# Reshaping a minibinder against ribosomal protein bS6

Our starting design is a 73-residue minibinder that lays two helices against the strands and neighbouring loops of its target, the small ribosomal subunit protein bS6 from Nitrospirota.

Target sequence: MNGYETIFIVKPSLSDEEVAKITEKIKGVIQKAGGEVVVTENWGKKKLAYEVRKEKKGTYLIAHFKGTGTTVSELERSYRLDESIIKFITIKIEDEQLGKTLPARDEKPVSSFRDRESVGGR

Starting design: GPSSSGLVLRIIFLNPDDPADRKLFNSLSENIQEQFKREDAEEQKALVSAIEMIFAKYGLPVEVTLEPADEGQ

In silico complex, binder last:
Amino acid sequence: MNGYETIFIVKPSLSDEEVAKITEKIKGVIQKAGGEVVVTENWGKKKLAYEVRKEKKGTYLIAHFKGTGTTVSELERSYRLDESIIKFITIKIEDEQLGKTLPARDEKPVSSFRDRESVGGR
Amino acid sequence: GPSSSGLVLRIIFLNPDDPADRKLFNSLSENIQEQFKREDAEEQKALVSAIEMIFAKYGLPVEVTLEPADEGQ
């Protein structure tokens, strides 16, 4: 059993009810594949850094879960079959990050929404 | 070149003073790079916003850019 963070981005035209239904569907997929959902979050509509499938914005949904590689494979299969999900990424995280990510530190998330400032390394 | 897309994902850690933060950054970056390499160029561009969000959730200030793999600069 590993900890995972999955982010799935859905079309911005979806209503709150439609977003909730997709979230419940995704939780069900994880559970059926032997996983355990730890937390879900809705981060709302955000501008995409690059256009995706002609969408310039998307609704960002996050879940933390425990599972196996099979859990992840089944989850990502479900994503590919859902036309409302325009993009997704799933990464392994340590147990310390599960369910305790928000707010993890007193850092301002994505406060620079206009242009990214290019800052060279030290 | 031999990269599948010709794009390189560059993640710059803007405040690497805390060893625990650096360890987390490195772990996340490795896992993200693995997933990034599986995608073609259009899909790689689509991941940038999600990658920025991952780091933002953990309070890790980063700069995420995509650069050409060769002769870019």

The binder's second helix makes most of the contact, with Met53 among the target's Ile7, Trp43, Lys46, Tyr60 and Ile62. The first helix runs past the target's Ile89 and Ile91, and the binder's Glu39 and Glu43 form salt bridges with the target's Lys87.

However plausible they look, the structures and binding effects here are all computed, not measured. We compare each design with the template, the best design so far, and every swap is in the binder.

## 1. Glutamate 39 and tyrosine 58

We begin by changing glutamate 39 to tryptophan and tyrosine 58 to tryptophan. Glu39, in a loop, pairs with the target's Lys87, while Tyr58, on the second helix, hydrogen-bonds to target Glu5 and touches Gln97.

Predicted affinity decreases, and no reliable placement emerges. The swaps remove a charge and a hydroxyl while adding bulk, so either could be responsible.

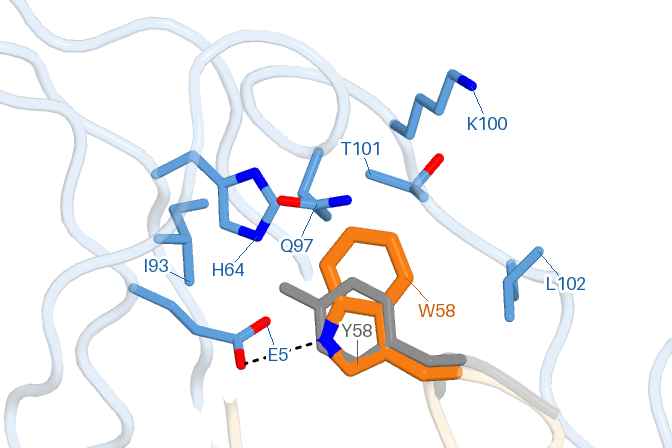
Tyrosine 58 to tryptophan near target Glu5 and Gln97, with the old side chain gray, the new one orange and the target's residues blue. The close-ups each come from a single predicted structure, whose polar contacts are dashed; a bond that most other predictions lack is treated as absent in the text.

## 2. Aspartate 21

Next comes aspartate 21 to leucine, at a first-helix position with no lasting target contact.

The predicted effect is neutral, and we keep the template. Leucine finds no steady partner either, so its hydrophobic surface presumably has nothing to cover.

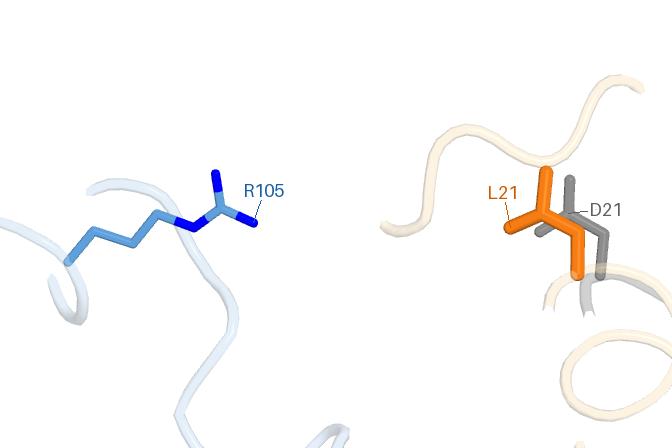
Aspartate 21 to leucine, shown with target Arg105.

## 3. Leucine 24 and methionine 53

Here we pair leucine 24 to glutamine with methionine 53 to tyrosine. Leu24, on the first helix, touches target Gln97, and Met53 occupies the largely hydrophobic patch around target Ile7 and Trp43.

Predicted affinity decreases sharply, and the binder's position becomes uncertain. Burying a tyrosine hydroxyl may be costly, as may making position 24 polar; we cannot separate the two.

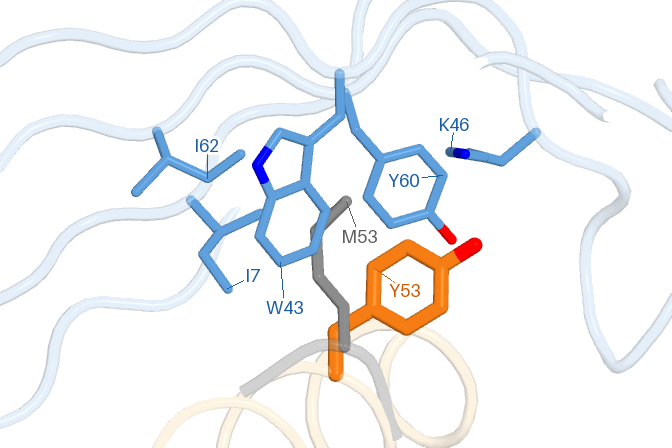
Methionine 53 to tyrosine among target Ile7, Trp43, Lys46, Tyr60 and Ile62.

## 4. Leucine 28

Now we take leucine 28 to arginine. This first-helix leucine only grazes the target's Ile91 and Ile93.

The predicted effect is strongly negative, with no dependable model of the complex. A long, charged side chain probably fits poorly beside those isoleucines, or disturbs the binder's own core.

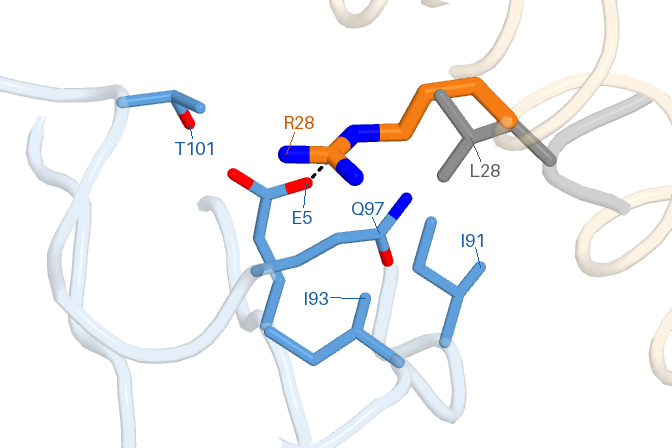
Leucine 28 to arginine near target Ile91 and Ile93.

## 5. Methionine 53

This design swaps methionine 53 to phenylalanine, where methionine meets the target's Ile7, Trp43, Lys46, Tyr60 and Ile62.

Predicted affinity increases, and this becomes the template. Phenylalanine keeps the same neighbours, although the binder shifts and its Lys57 no longer leans against target Glu5. A rigid, nonpolar ring likely fills this aromatic and aliphatic patch better than a flexible chain.

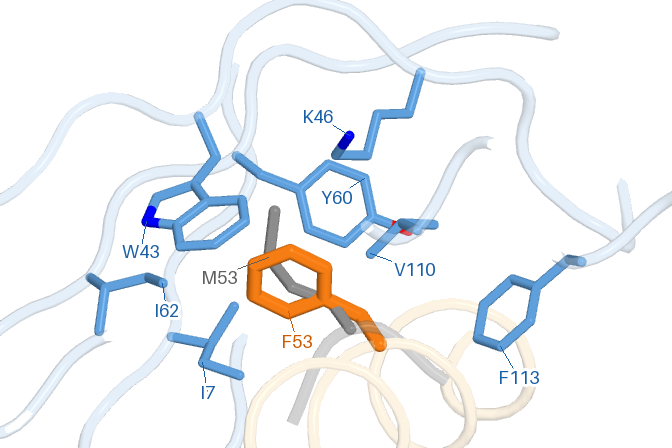
Methionine 53 to phenylalanine among target Ile7, Trp43, Lys46, Tyr60 and Ile62.

## 6. Alanine 56

Farther along the second helix, we try alanine 56 to glycine. In the current template, the alanine has no consistent target contact.

Predicted affinity is essentially unchanged, so alanine stays. Glycine makes no steady contact either, suggesting that the methyl group contributes little.

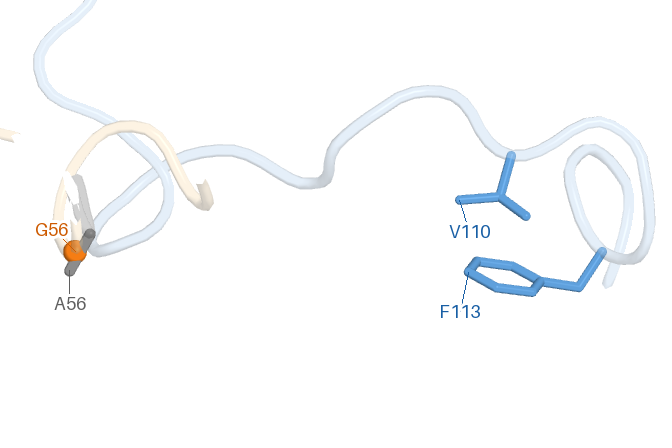
Alanine 56 to glycine, shown with target Val110 and Phe113.

## 7. Glutamate 43 and phenylalanine 53

Two second-helix residues change together: glutamate 43 to lysine and phenylalanine 53 to aspartate. The glutamate pairs with target Lys87, and the ring sits in the patch around target Trp43.

We see a large decrease in predicted affinity and no trustworthy placement. One swap sets like charges face to face, and the other brings a charge to a hydrophobic surface. Either could explain it.

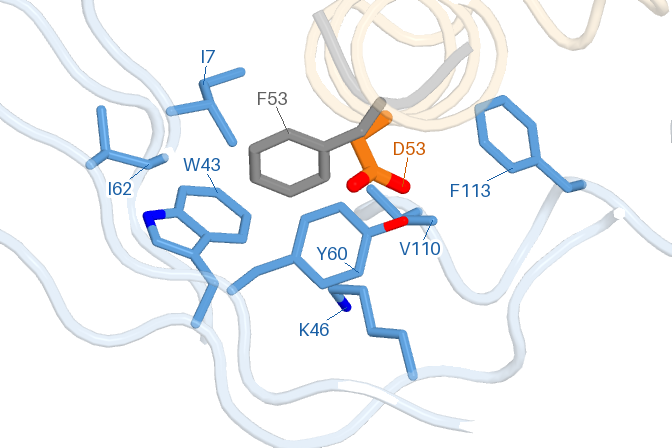
Phenylalanine 53 to aspartate, laid onto the template's pose, among target Ile7, Trp43, Tyr60 and Ile62.

## 8. Glutamate 39 and alanine 46

We now combine glutamate 39 to aspartate with alanine 46 to isoleucine. Glu39 forms a salt bridge with target Lys87, and Ala46, on the second helix, nestles against that lysine and target Val52.

The predicted effect is negative. The shorter aspartate hardly reaches the lysine, while isoleucine keeps alanine's neighbours. The lost salt bridge, crowding at position 46, or both may be the cause.

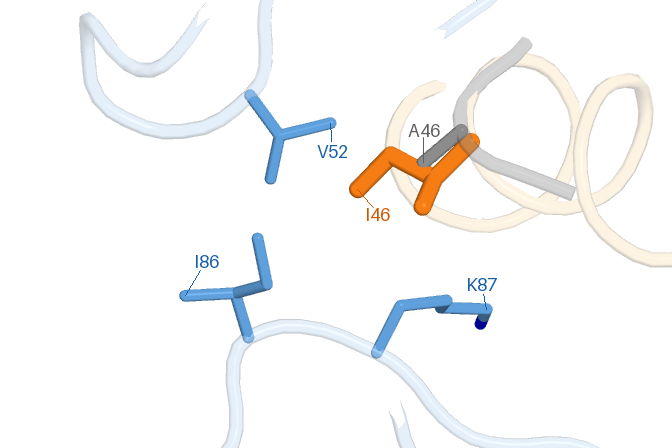
Alanine 46 to isoleucine beside target Val52 and Lys87.

## 9. Leucine 66

On the binder's second strand, we change leucine 66 to tyrosine. The leucine rests against target Tyr50.

The predicted effect is roughly nil, and the template stands. Tyrosine keeps the contact and adds a hydrogen bond to the same residue, which perhaps only replaces bonds to water.

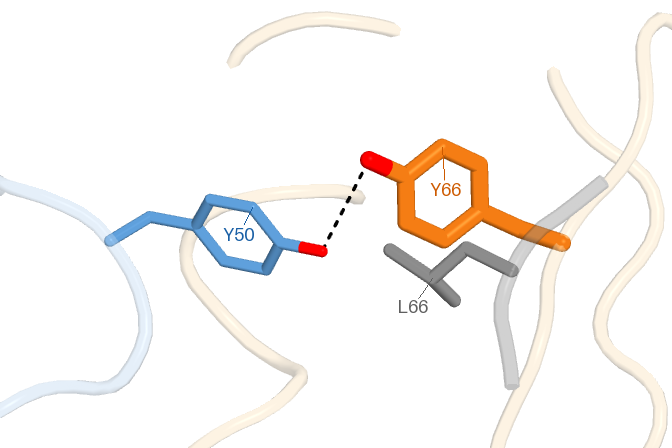
Leucine 66 to tyrosine beside target Tyr50.

## 10. Leucine 47

Back on the second helix, the swap is leucine 47 to tyrosine. Leu47 lies against the target's Lys87 and Ile89.

Predicted affinity decreases. Tyrosine touches the same residues, so the contacts do not explain this; its larger, flatter shape may simply fit less well.

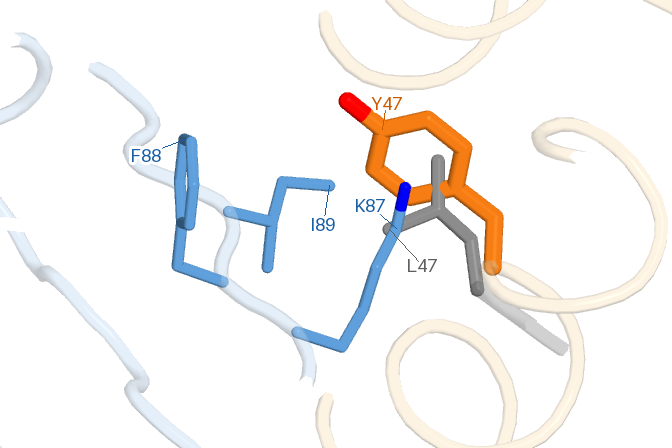
Leucine 47 to tyrosine near target Lys87, Phe88 and Ile89.

## 11. Serine 49 and lysine 57

This design carries serine 49 to arginine and lysine 57 to asparagine, both on the second helix. Ser49 touches target Leu48 and hydrogen-bonds to the backbone of target Ala49. Lys57 forms a salt bridge with target Glu5 and lies along Trp43 and Ile62.

The predicted effect is large and negative, leaving the binding arrangement unresolved. Arginine may be too big for serine's niche, and asparagine lacks lysine's reach and charge. We cannot tell which matters more.

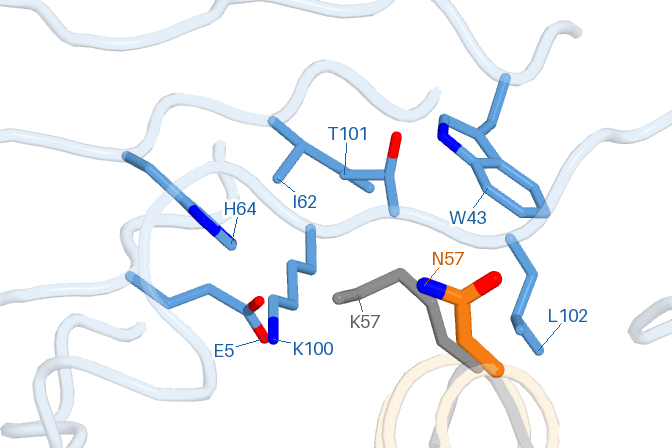
Lysine 57 to asparagine, laid onto the template's pose, near target Glu5, Trp43 and Ile62.

## 12. Valine 64

Our next swap is valine 64 to isoleucine, on the second strand, where valine makes no persistent target contact.

Predicted affinity increases, and we carry isoleucine forward. It shows no steady contact in this design either, so the interface offers no explanation. The extra carbon might improve the binder's internal packing.

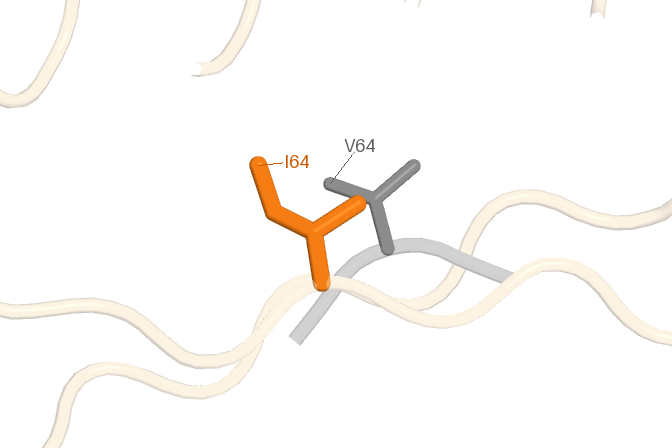
Valine 64 to isoleucine, with no target residue close enough to draw.

## 13. Asparagine 31

On the first helix, we change asparagine 31 to glutamine. The asparagine touches target Lys92 and hydrogen-bonds to its backbone.

The predicted effect is positive, giving us a new template. Glutamine keeps those interactions and also meets target Ile91. The binder's Gln35 gains a hydrogen bond to the backbone of target Thr90, and its Ile54 reaches target Ile89, while its Ile32 loses touch with target Ile91. The longer amide seems to let the helix settle better along this strand.

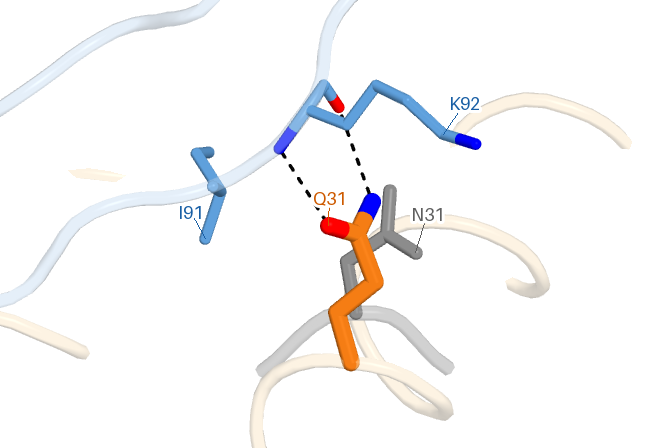
Asparagine 31 to glutamine beside target Ile91 and Lys92.

## 14. Glutamine 35 and phenylalanine 53

Now we try glutamine 35 to asparagine with phenylalanine 53 to methionine. Gln35 touches target Ile89 and bonds to the Thr90 backbone, while Phe53 fills the patch around target Trp43.

Predicted affinity decreases. Asparagine still touches Ile89 but loses the hydrogen bond. Methionine keeps the ring's neighbours, and the binder's Ser49 picks up target Tyr60. Design 5 suggests that methionine accounts for some of the loss, and the shorter amide may add to it.

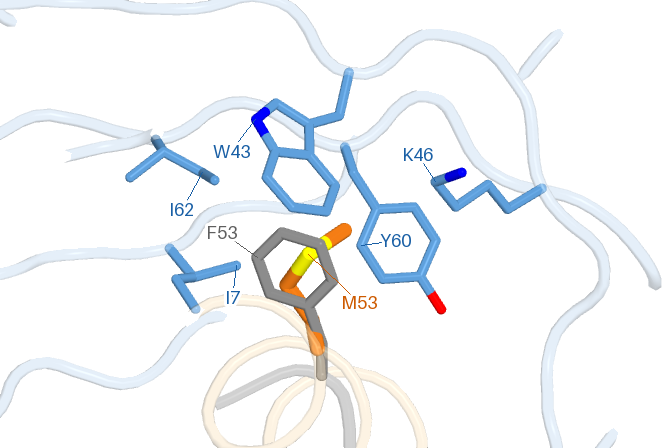
Phenylalanine 53 to methionine among target Ile7, Trp43, Lys46, Tyr60 and Ile62.

## 15. Alanine 46

Here the only swap is alanine 46 to asparagine, in the spot against target Val52 and Lys87.

The predicted effect is negative. Asparagine has the same neighbours, so no lost contact accounts for it. Limited room would fit both this result and the isoleucine in design 8, though that one came with another swap.

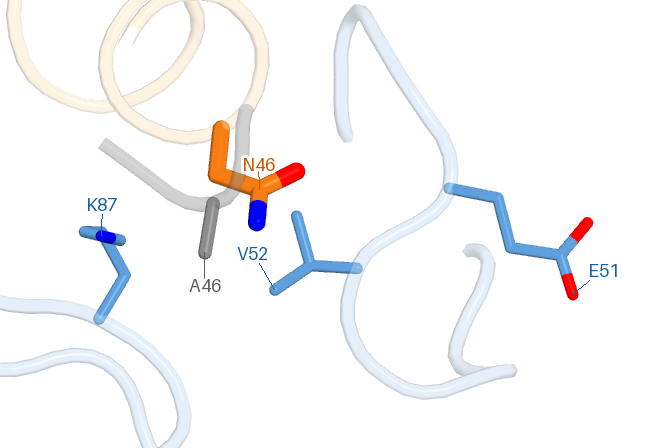
Alanine 46 to asparagine near target Glu51, Val52 and Lys87.

## 16. Leucine 7 and glutamate 52

We pair leucine 7 to tyrosine with glutamate 52 to leucine. Leu7, on the first strand, has no stable target contact, and Glu52, on the second helix, just brushes target Ala49.

Predicted affinity increases, and both swaps enter the template. Tyr7 still has no steady partner, but Leu52 meets target Phe113, and the binder's Pro61 gains contact with target Pro109. Hydrophobic packing against the phenylalanine is an appealing explanation, although neither swap is tested alone.

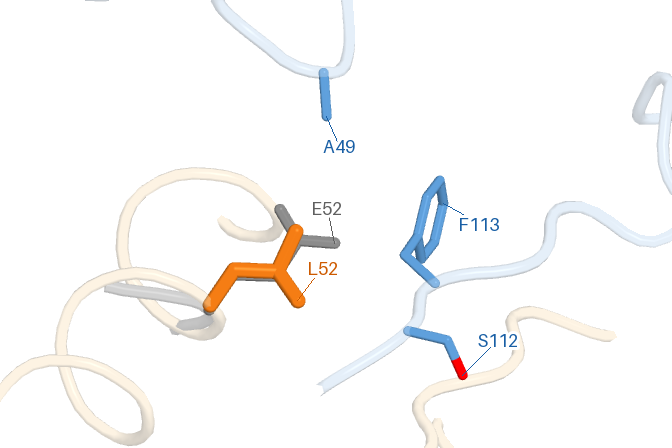
Glutamate 52 to leucine near target Ala49, Ser112 and Phe113.

## 17. Leucine 60

In the loop after the second helix, we change leucine 60 to proline. The leucine makes only glancing contact with target Ser111.

Predicted affinity decreases, so we keep leucine. Proline's contact is equally faint, but the binder's Leu24 loses target Gln97 and its Val48 loses target Ala49. Proline's constrained backbone may reshape the loop and nudge both helices.

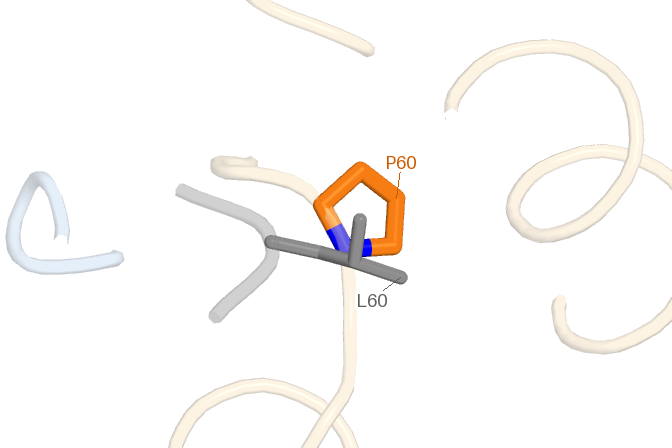
Leucine 60 to proline, with no target residue near enough to show.

## What this target wants

The best design is design 16, carrying Tyr7, Gln31, Leu52, Phe53 and Ile64. Its predicted affinity is far higher than at the start, and its interface is modelled with confidence.

Final design: GPSSSGYVLRIIFLNPDDPADRKLFNSLSEQIQEQFKREDAEEQKALVSAILFIFAKYGLPVEITLEPADEGQ

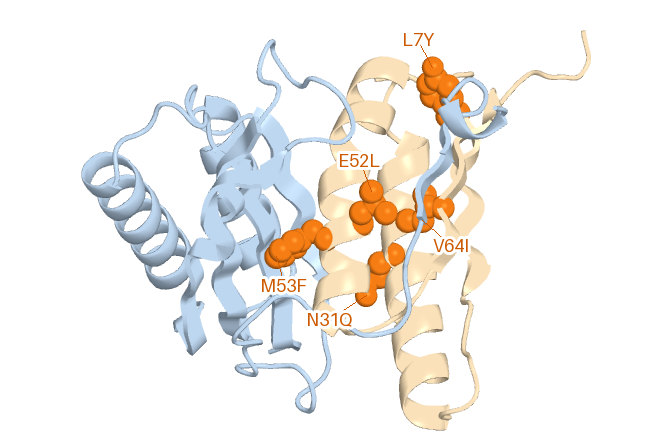
The whole final complex, with the target pale blue, the binder pale orange and the side chains that differ from the start as orange spheres.

The predictions favor a nonpolar centre on the binder's second helix: phenylalanine at 53 for the patch around target Trp43, leucine at 47 against target Ile89, and a small alanine at 46. On the first helix, they favor glutamine at 31, and probably at 35, long enough to hydrogen-bond to the target's backbone.

Around that centre, the favored design keeps Glu43 opposite target Lys87, Lys57 and Tyr58 at target Glu5, and a small Ser49 against the target's loop, though these are changed only in pairs. Its second strand makes backbone hydrogen bonds along target Ser111 to Arg116, with the binder's Glu63 pairing with target Arg114. The binder's Val48, Leu52, Ile64 and Leu66 gather around target Phe113.

The predictions argue against arginine at 28, larger side chains at 46, tyrosine at 47 and proline at 60, and, less directly, against polar or charged groups at 53. Overall, they favor closely fitted hydrophobic side chains, bordered by polar ones with the reach and charge to meet their partners.